# A nanobody against bacterial N-formylglutamate amidohydrolase

The starting design was a 116-residue nanobody whose three CDR loops sat against strands and adjoining loops of a bacterial N-formylglutamate amidohydrolase. Nothing was measured: all structures and effects on binding were computed.

Target: MTTFLFSCEHATCAVPEAHRELFRGAEDEVASTAGWEPGSLNLAQAFSMKFRTPLVHGDVTRLLIDLEQDGDARWSRFSLKLPEATRAKLIERHERPFRTQLAQRIGGDLQRHAAVLHVMIHTSAEIDGRVLLETPPQAPLAESIAAAWRGLLHSAEVDVLHVRGVEPAAAPAHLVREFPAAQYAQLRLTAAQSFFLEGRPWRWETLKKVLLDSLARAVAETDALSAPESPSTAPG

Starting design: QLQLVESGGGLVQAGGSMRLSCAASGSISGYVMGWHRQAPGKQRELVAAIYRRSTKYDDSVKGRFTISRDNTKNTVYLQMNSLKVEDTAVYYCARGDGFDEEPDYWGQGTQVTVSS

Structure prediction before any mutation:
């Protein structure tokens, strides 16, 4: 019933050769969490493999162009200095393909499925030992899946927070407006980078497995609640 | 033991401005931080909450109040402009794990009194 789509907006700190000079003297900042989200691509690839769906991911540092933003918020203090014609080329080369691929995959999937769950995959150094699940306002399908996922994660002793009514960043907000909320469920996942920074890499592998298995169960449970009615004793 | 300490309250004339601060004894990064208020004889109500760059406001304060945070100082702010007599209340800082859950930690409160 519900199919999956995964994206990873801040997957890499890569700087195209043509723009290396823009960041001279700031290479450490580009490599830091200011430039990307370490571990996020590794996590997103695990989701893509588990659910056998293609991954849409960013290919340059967010300090060059931020794929979550729109307007002037796309540009860092570095890339804002570029001529407007150069920034227009960055939009066409990096932003337009990313957005077009997402919209085309959602539209294609909705021809064969009742709903698409889009999970945006992120990591953060600013949280510790915690997983965050963010759902947009007025998104009952996304909220139902995230609530089920949180419950399963909590039962597996993952410290998890489900934050409801979070306005998406400007770029993913376009998708929320483009597709009906009953058919397109958007969810932002953020995993703490502490899961792989503590010198115990098996904690990261364990977290990934728990995240993957619990998401599969959460969607199966949510789809079952939409199935034809059977006798029920649920307290309600 | 996380402690939240509010400051900046006091008496202000209607139409005036005031800024509240909340100093946390520990990290606020990645948590939902909020300001709540309790007017005499009323239940405590959410005024504003902030999670990363996302904010939520009670309808009665939208456009007049701004919540912000500084994670490096573990401090949350509430800028209150165009104050009305109806804004008179004790204002509490709070930290929680979610918007839809009761906050886990509360400050002692600071009185804001708006005179006509």
């Amino acid at each position: 019933m519900t199919t999956f789509l995964f994206s990873c907006e801040h997957a890499t700190c890569a700087v195209p050769e043509a723009h290396r000079e823009l960041f001279r003297g700031a290479e450490d900042e580009v490599a830091s969490t200011a430039g990307w989200e370490p571990g996020s691509l590794n996590l997103a690839q695990a989701f893509s493999m588990k659910f056998r769906t293609p991954l849409v991911h960013g290919d340059v540092t967010r300090l060059l162009i931020d794929l979550e933003q729109d307007g002037d918020a796309r540009w860092s203090r570095f890339s804002l200095k570029l001529p407007e014609a150069t920034r227009a080329k960055l939009i066409e080369r990096h932003e337009r393909p990313f957005r077009t691929q997402l919209a085309q995959r959602i539209g294609g999937d909705l021809q064969r499925h009742a709903a698409v769950l889009h999970v945006m995959i992120h990591t953060s150094a600013e949280i510790d030992g915690r997983v965050l699940l963010e759902t947009p306002p007025q998104a009952p399908l996304a909220e139902s899946i995230a609530a089920a996922w949180r419950g399963l994660l909590h039962s597996a002793e993952v410290d998890v927070l489900h934050v409801r009514g979070v306005e998406p960043a400007a770029a993913p907000a376009h998708l929320v407006r483009e597709f009906p909320a009953a058919q397109y469920a958007q969810l932002r996942l953020t995993a703490a980078q502490s899961f792989f920074l503590e010198g115990r890499p098996w904690r990261w592998e364990t977290l990934k497995k728990v995240l993957l298995d619990s998401l599969a169960r959460a969607v199966a449970e949510t789809d079952a609640l939409s199935a034809p009615e059977s006798p029920s004793t649920a307290p309600g | 033991q996380l402690q939240l300490v509010e400051s900046g309250g006091g008496l202000v004339q209607a139409g005036g401005s005031m800024r509240l601060s909340c100093a946390a004894s520990g990290s606020i990064s990645g948590y939902v931080m909020g300001w709540h208020r309790q007017a005499p004889g009323k239940q405590r109500e959410l005024v504003a909450a902030i999670y990363r760059r996302s904010t939520k406001y009670d309808d009665s304060v939208k456009g007049r109040f701004t919540i912000s945070r500084d994670n490096t100082k573990n401090t949350v702010y509430l800028q209150m402009n165009s104050l009305k007599v109806e804004d008179t209340a004790v204002y509490y800082c709070a930290r929680g794990d979610g918007f839809d859950e009761e906050p886990d930690y509360w400050g002692q409160g600071t009185q804001v009194t708006v005179s006509s």

Numbering is sequential along each chain, not an antibody scheme; residues numbered above 116 are the target's, and all others named are the binder's.

In CDR1, S29 rested on target E126. In CDR2, Y51 lay against target L132, E134 and V163 and hydrogen-bonded to E134, while R52 formed a salt bridge with E134 near the like-charged R188. In CDR3, D97 paired with target R130 and touched L161, F99 contacted V163, and D100 paired with R164.

## CDR3 and the target's R164 region

The first variant changed K to R at position 56, G to S at 96 and E to I at 101. K56 and G96 had no steady target contact, and E101 grazed target R150. Assessment of the three changes: probably a better binder. This became the working design.

R56 hydrogen-bonded to the target's G165 backbone, I101 leaned on R164, and S96 made no steady contact. The pose shifted: the S29 backbone bonded to target R130, Y31 met L161 and R52 met L132, while the D97–R130 and F99–V163 contacts disappeared. Isoleucine may have suited the aliphatic stem of R164, but no change was isolated.

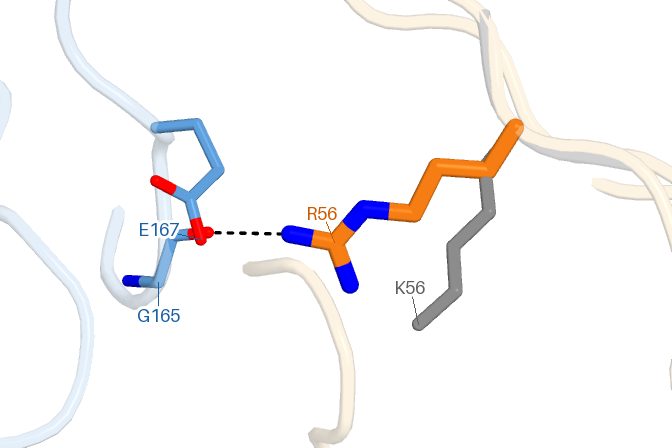
K to R at 56 near target G165 and E167, old binder laid onto the new pose, with old side chain gray, new orange and target residues blue. These views use one predicted model apiece and draw its polar contacts as dashes; the text follows the consensus of the predictions, so the two can differ.

Next came G to K at position 98 and F to L at 99. G98 had brushed target V163 and R164; F99 had shared a backbone hydrogen bond with R164 and covered G165 and V166. Probably, these changes left the binder holding the target far less tightly. No reliable pose emerged. Lysine may have crowded the strand and been repelled by R164.

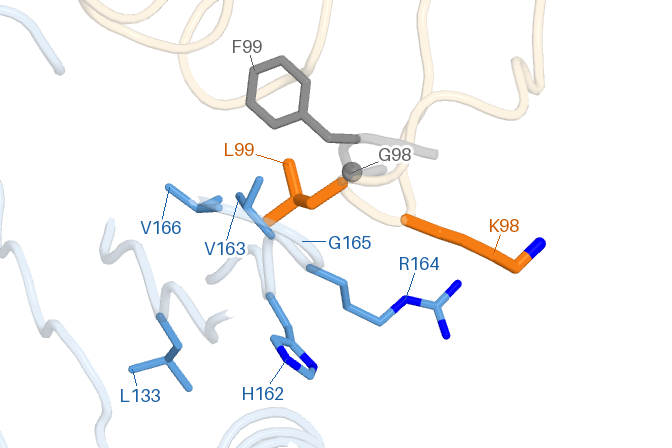
G to K at 98 and F to L at 99, laid onto the earlier pose beside target V163 to V166.

The same two residues, facing target V163 to V166, were then changed from G to Y at 98 and F to W at 99. Against the working design, the computed outcome was strongly negative for binding. The binder could not be placed with confidence, perhaps because the larger rings lacked room.

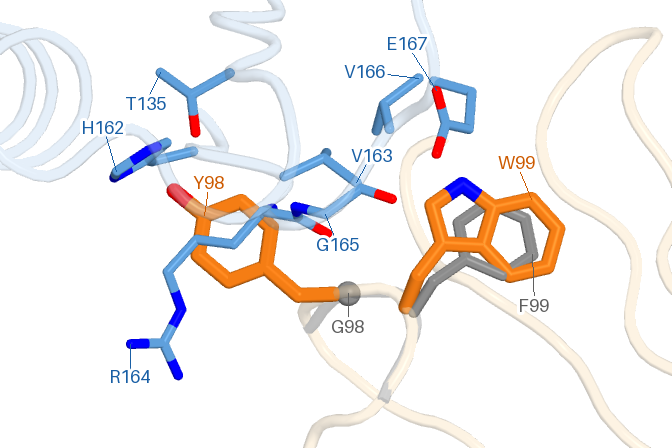
G to Y at 98 and F to W at 99, laid onto the earlier pose beside target H162 to E167.

## The strand face around target E134 and L161

Another variant changed S to K at position 27 and Y to P at 51. S27 had no steady partner, whereas Y51 hydrogen-bonded to target E134 and lay across V163 and V166. The predicted consequence was greatly weakened binding. The pose was uncertain; proline removed both aromatic ring and hydroxyl and may have distorted CDR2.

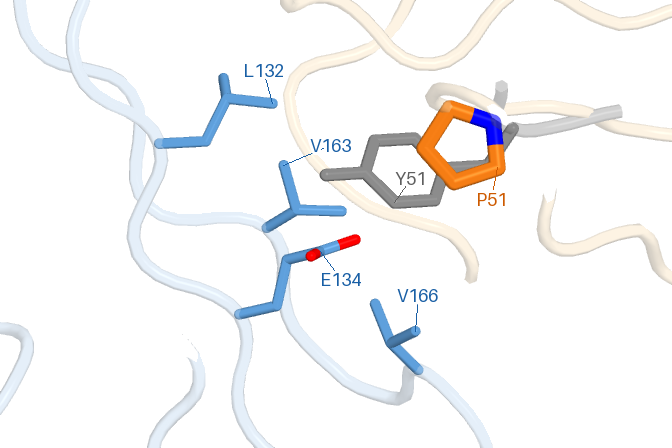
Y to P at 51, with target L132, E134, V163 and V166.

Y to L at position 31 came with R to I at 95. Y31 had rested on target L161, and R95 had no lasting contact. Assessment of the pair: probably a better binder. Both were carried forward.

L31 still touched L161, and I95 made no steady contact. Y51 gained target L132, while R56 lost its G165 bond and F99 left G165 and V166. Leucine against leucine is a plausible hydrophobic match, though removing the charge at 95 could equally have helped.

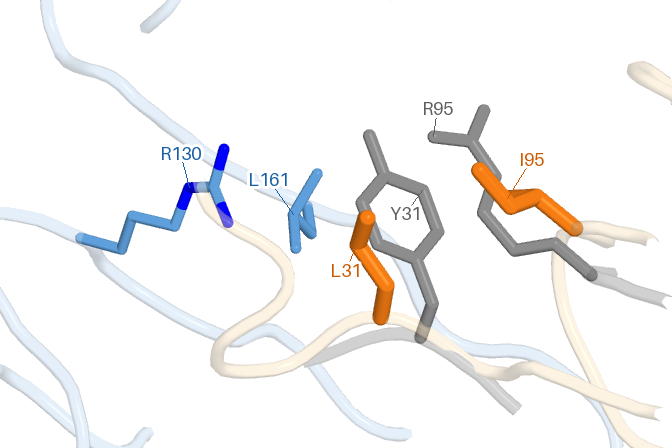
Y to L at 31 and R to I at 95, with target R130 and L161.

The next changes were Y to F at position 51, R to K at 53 and G to D at 98. Y51 had bonded to target E134, R53 had paired with E126, and G98 had skimmed V163 and R164. Probably, this left the binder gripping much less tightly. No dependable pose was found, so the missing hydroxyl, shorter cation and added side chain all remained possible causes.

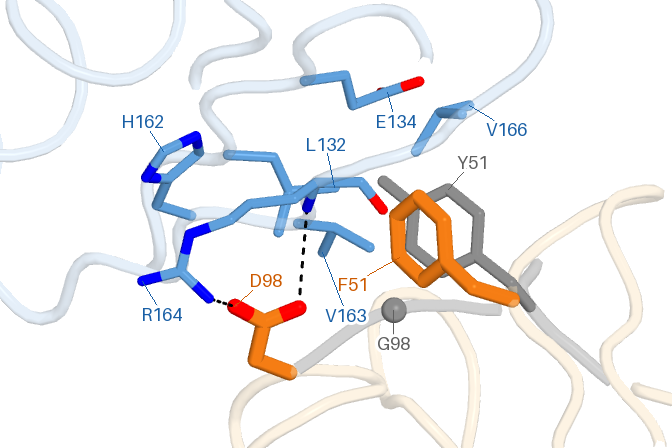
Y to F at 51 and G to D at 98, with target L132, E134, V163 and R164.

D to L at position 97 was combined with I to V at 101. D97 had bonded backbone to backbone with target R164, on which I101 also rested. Compared with the working design, the computed effect on binding was negative. Both contacts survived, and only Y51's contact with target L132 was lost, leaving the result largely unexplained.

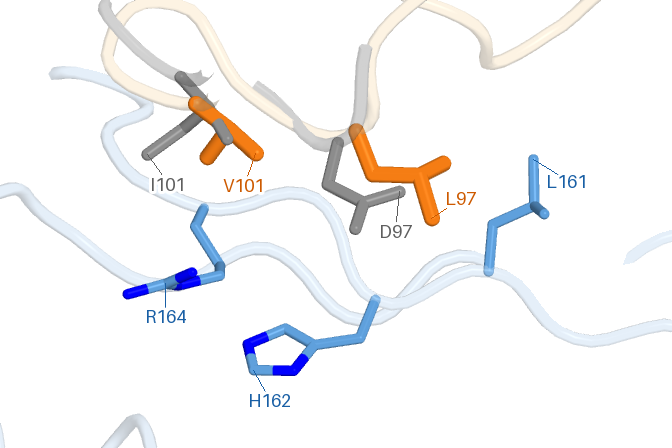
D to L at 97 and I to V at 101, with target L161, H162 and R164.

## CDR1 and the target's E126–R130 loop

G to F at position 30 replaced a residue that lightly touched target L132, L161 and V163. The modelled consequence was weakened binding. F30 reached target E126, I127, L132 and L161, but the S29–R130 backbone bond and the L31–L161 and Y51–L132 contacts were lost. The ring apparently made room at its neighbours' expense.

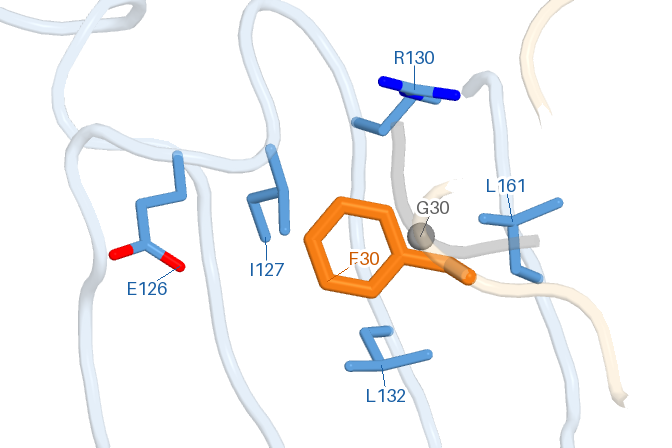
G to F at 30, with target E126, I127, R130, L132 and L161.

S to H at position 29 altered a residue whose backbone bonded to target R130. Assessment of this change: probably a worse binder. H29 kept that bond and touched target I127; R56 regained G165, and Y51 lost L132. These contacts offered no clear explanation.

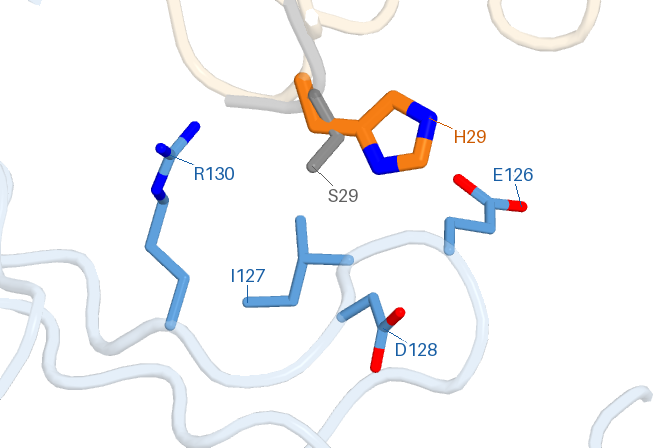
S to H at 29, with target E126, I127, D128 and R130.

L to Y at position 31 accompanied G to S at 98. L31 had contacted target L161, and G98 had grazed V163 and R164. Probably, the pair left the binder attached far less tightly. Y31 held L161 and S98 pressed on R164, but the R53–E126 salt bridge and Y51–L132 contact vanished. Even serine may have been too large at 98, although restoring tyrosine could have contributed.

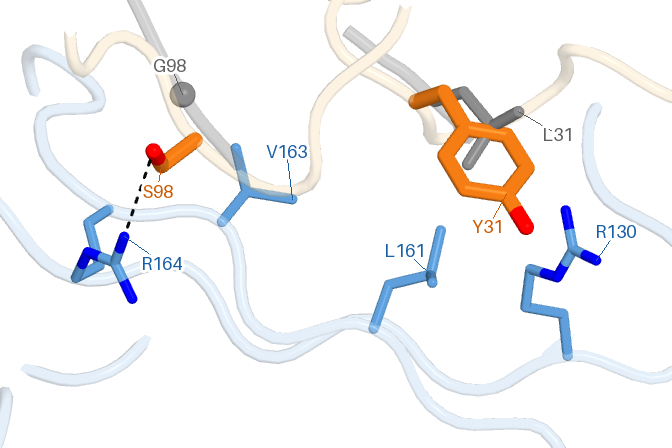
L to Y at 31 and G to S at 98, with target R130, L161, V163 and R164.

I to E at position 28 came with G to I at 30. I28 had brushed target R130, and G30 had skimmed L132, L161 and V163. Computed against the working design, the outcome was negative for binding. E28 found no steady partner. I30 met R130 and L161, and R56 regained G165, but S29 lost its R130 bond and both Y51 and R52 left L132. As with phenylalanine, bulk at 30 seemed to displace neighbours.

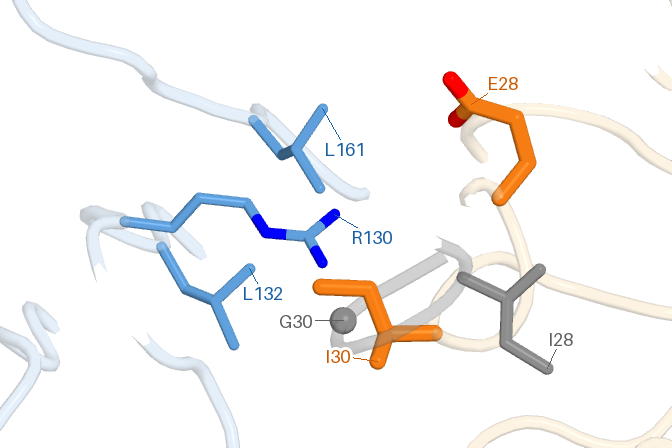
I to E at 28 and G to I at 30, with target R130, L132 and L161.

V to Y at position 32 replaced a residue in marginal contact with target V163. The predicted consequence was strengthened binding, and this became the working design. Y32 had no steady target contact, but F99 returned to G165 and V166, suggesting an indirect effect on CDR3. Y51 lost L132 here too, so that loss alone was a poor explanation for earlier setbacks.

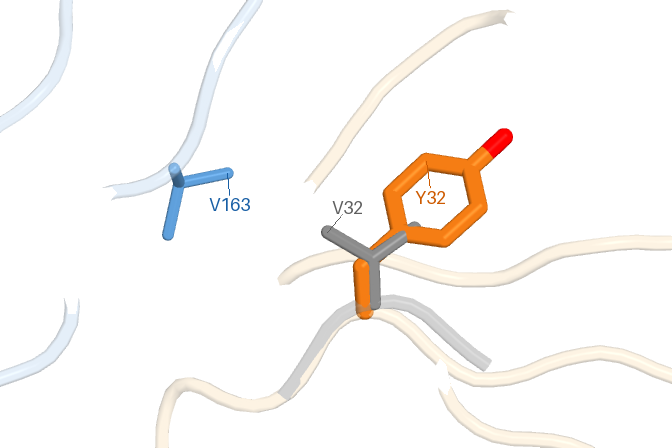
V to Y at 32, with target V163.

## CDR2, CDR3 and the target's charged residues

A further variant changed Y to G at position 51, R to Q at 53 and G to Y at 98. Y51 had engaged target E134, V163 and V166, R53 had paired with E126, and G98 had brushed V163 and R164. Assessment of the set: probably a far worse binder. No trustworthy pose resulted; the lost ring, lost charge or bulk at 98 could each have mattered.

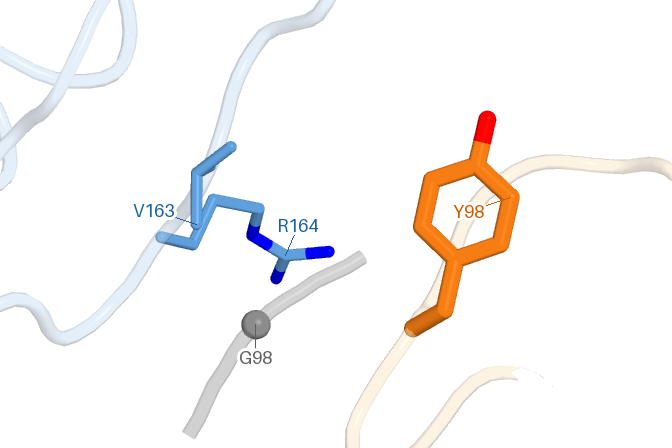
G to Y at 98, laid onto the earlier pose beside target V163 and R164.

Y to F at position 51 was joined by D to E at 97 and I to T at 101. Y51 had hydrogen-bonded to target E134 and D97 to the R164 backbone, while I101 by now only grazed R164. Probably, these changes left binding much looser. F51 kept the ring contacts and added L132, E97 kept the backbone bond and added a salt bridge to R164, and T101 stayed marginal. Losing the hydroxyl's bond to E134 was the likeliest cause, though it was not isolated.

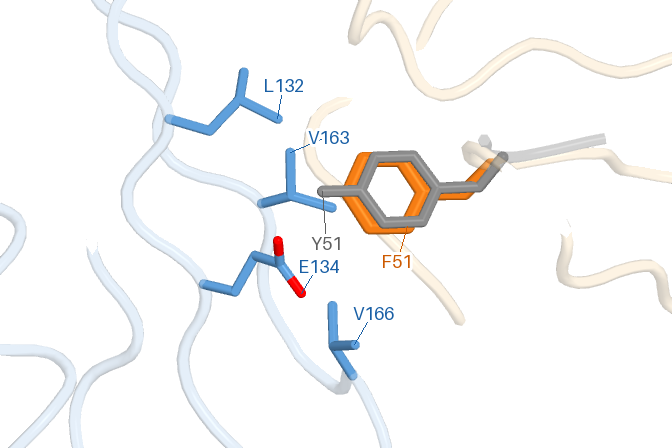
Y to F at 51, with target L132, E134, V163 and V166.

R to Y at position 52 replaced an arginine that lay on target L132 and paired with E134, close to R188. Relative to the working design, the computed outcome was strongly negative for binding. Y52 hydrogen-bonded to target S124 and touched E126, but the salt bridge was gone. So were the S27 backbone bond to R130, framework N71's bond to the E126 backbone, and the F99–G165 contact. Pairing with E134 apparently outweighed any repulsion from R188.

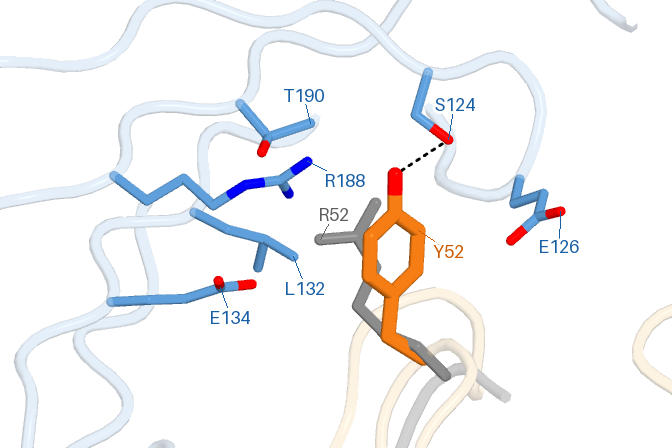
R to Y at 52, with target S124, E126, L132, E134, R188 and T190.

## The whole interface

The best design carried R56, S96, I101, L31, I95 and Y32. It was predicted to bind far better than the start, with a confidently modelled interface.

Final design: QLQLVESGGGLVQAGGSMRLSCAASGSISGLYMGWHRQAPGKQRELVAAIYRRSTRYDDSVKGRFTISRDNTKNTVYLQMNSLKVEDTAVYYCAISDGFDIEPDYWGQGTQVTVSS

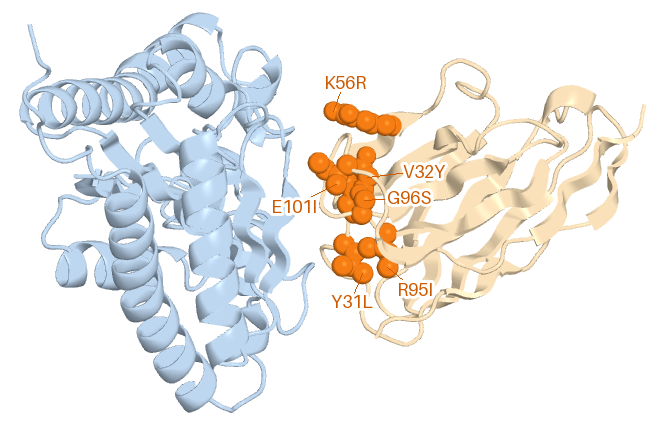
The final complex, target pale blue and binder pale orange, with side chains that differ from the start as orange spheres.

The predictions favored a CDR2 matched to the target's glutamates: tyrosine at 51, offering its hydroxyl to E134 and its ring to V163 and V166, and arginines at 52 and 53 for E134 and E126. Only position 52 among these was tested alone. In CDR1, they favored backbone bonds from S27 and S29 to target R130, glycine at 30, leucine at 31 against L161, and tyrosine at 32, seemingly as indirect support. In CDR3, they favored D97 and F99 bonding to the R164 backbone, with glycine between them.

They disfavored bulk at 30, histidine at 29 and removal of either partner of target E134. Every variant with a side chain at 98 was also predicted to bind far worse, though each carried other changes. Added contacts often failed to help when existing hydrogen bonds or salt bridges were lost.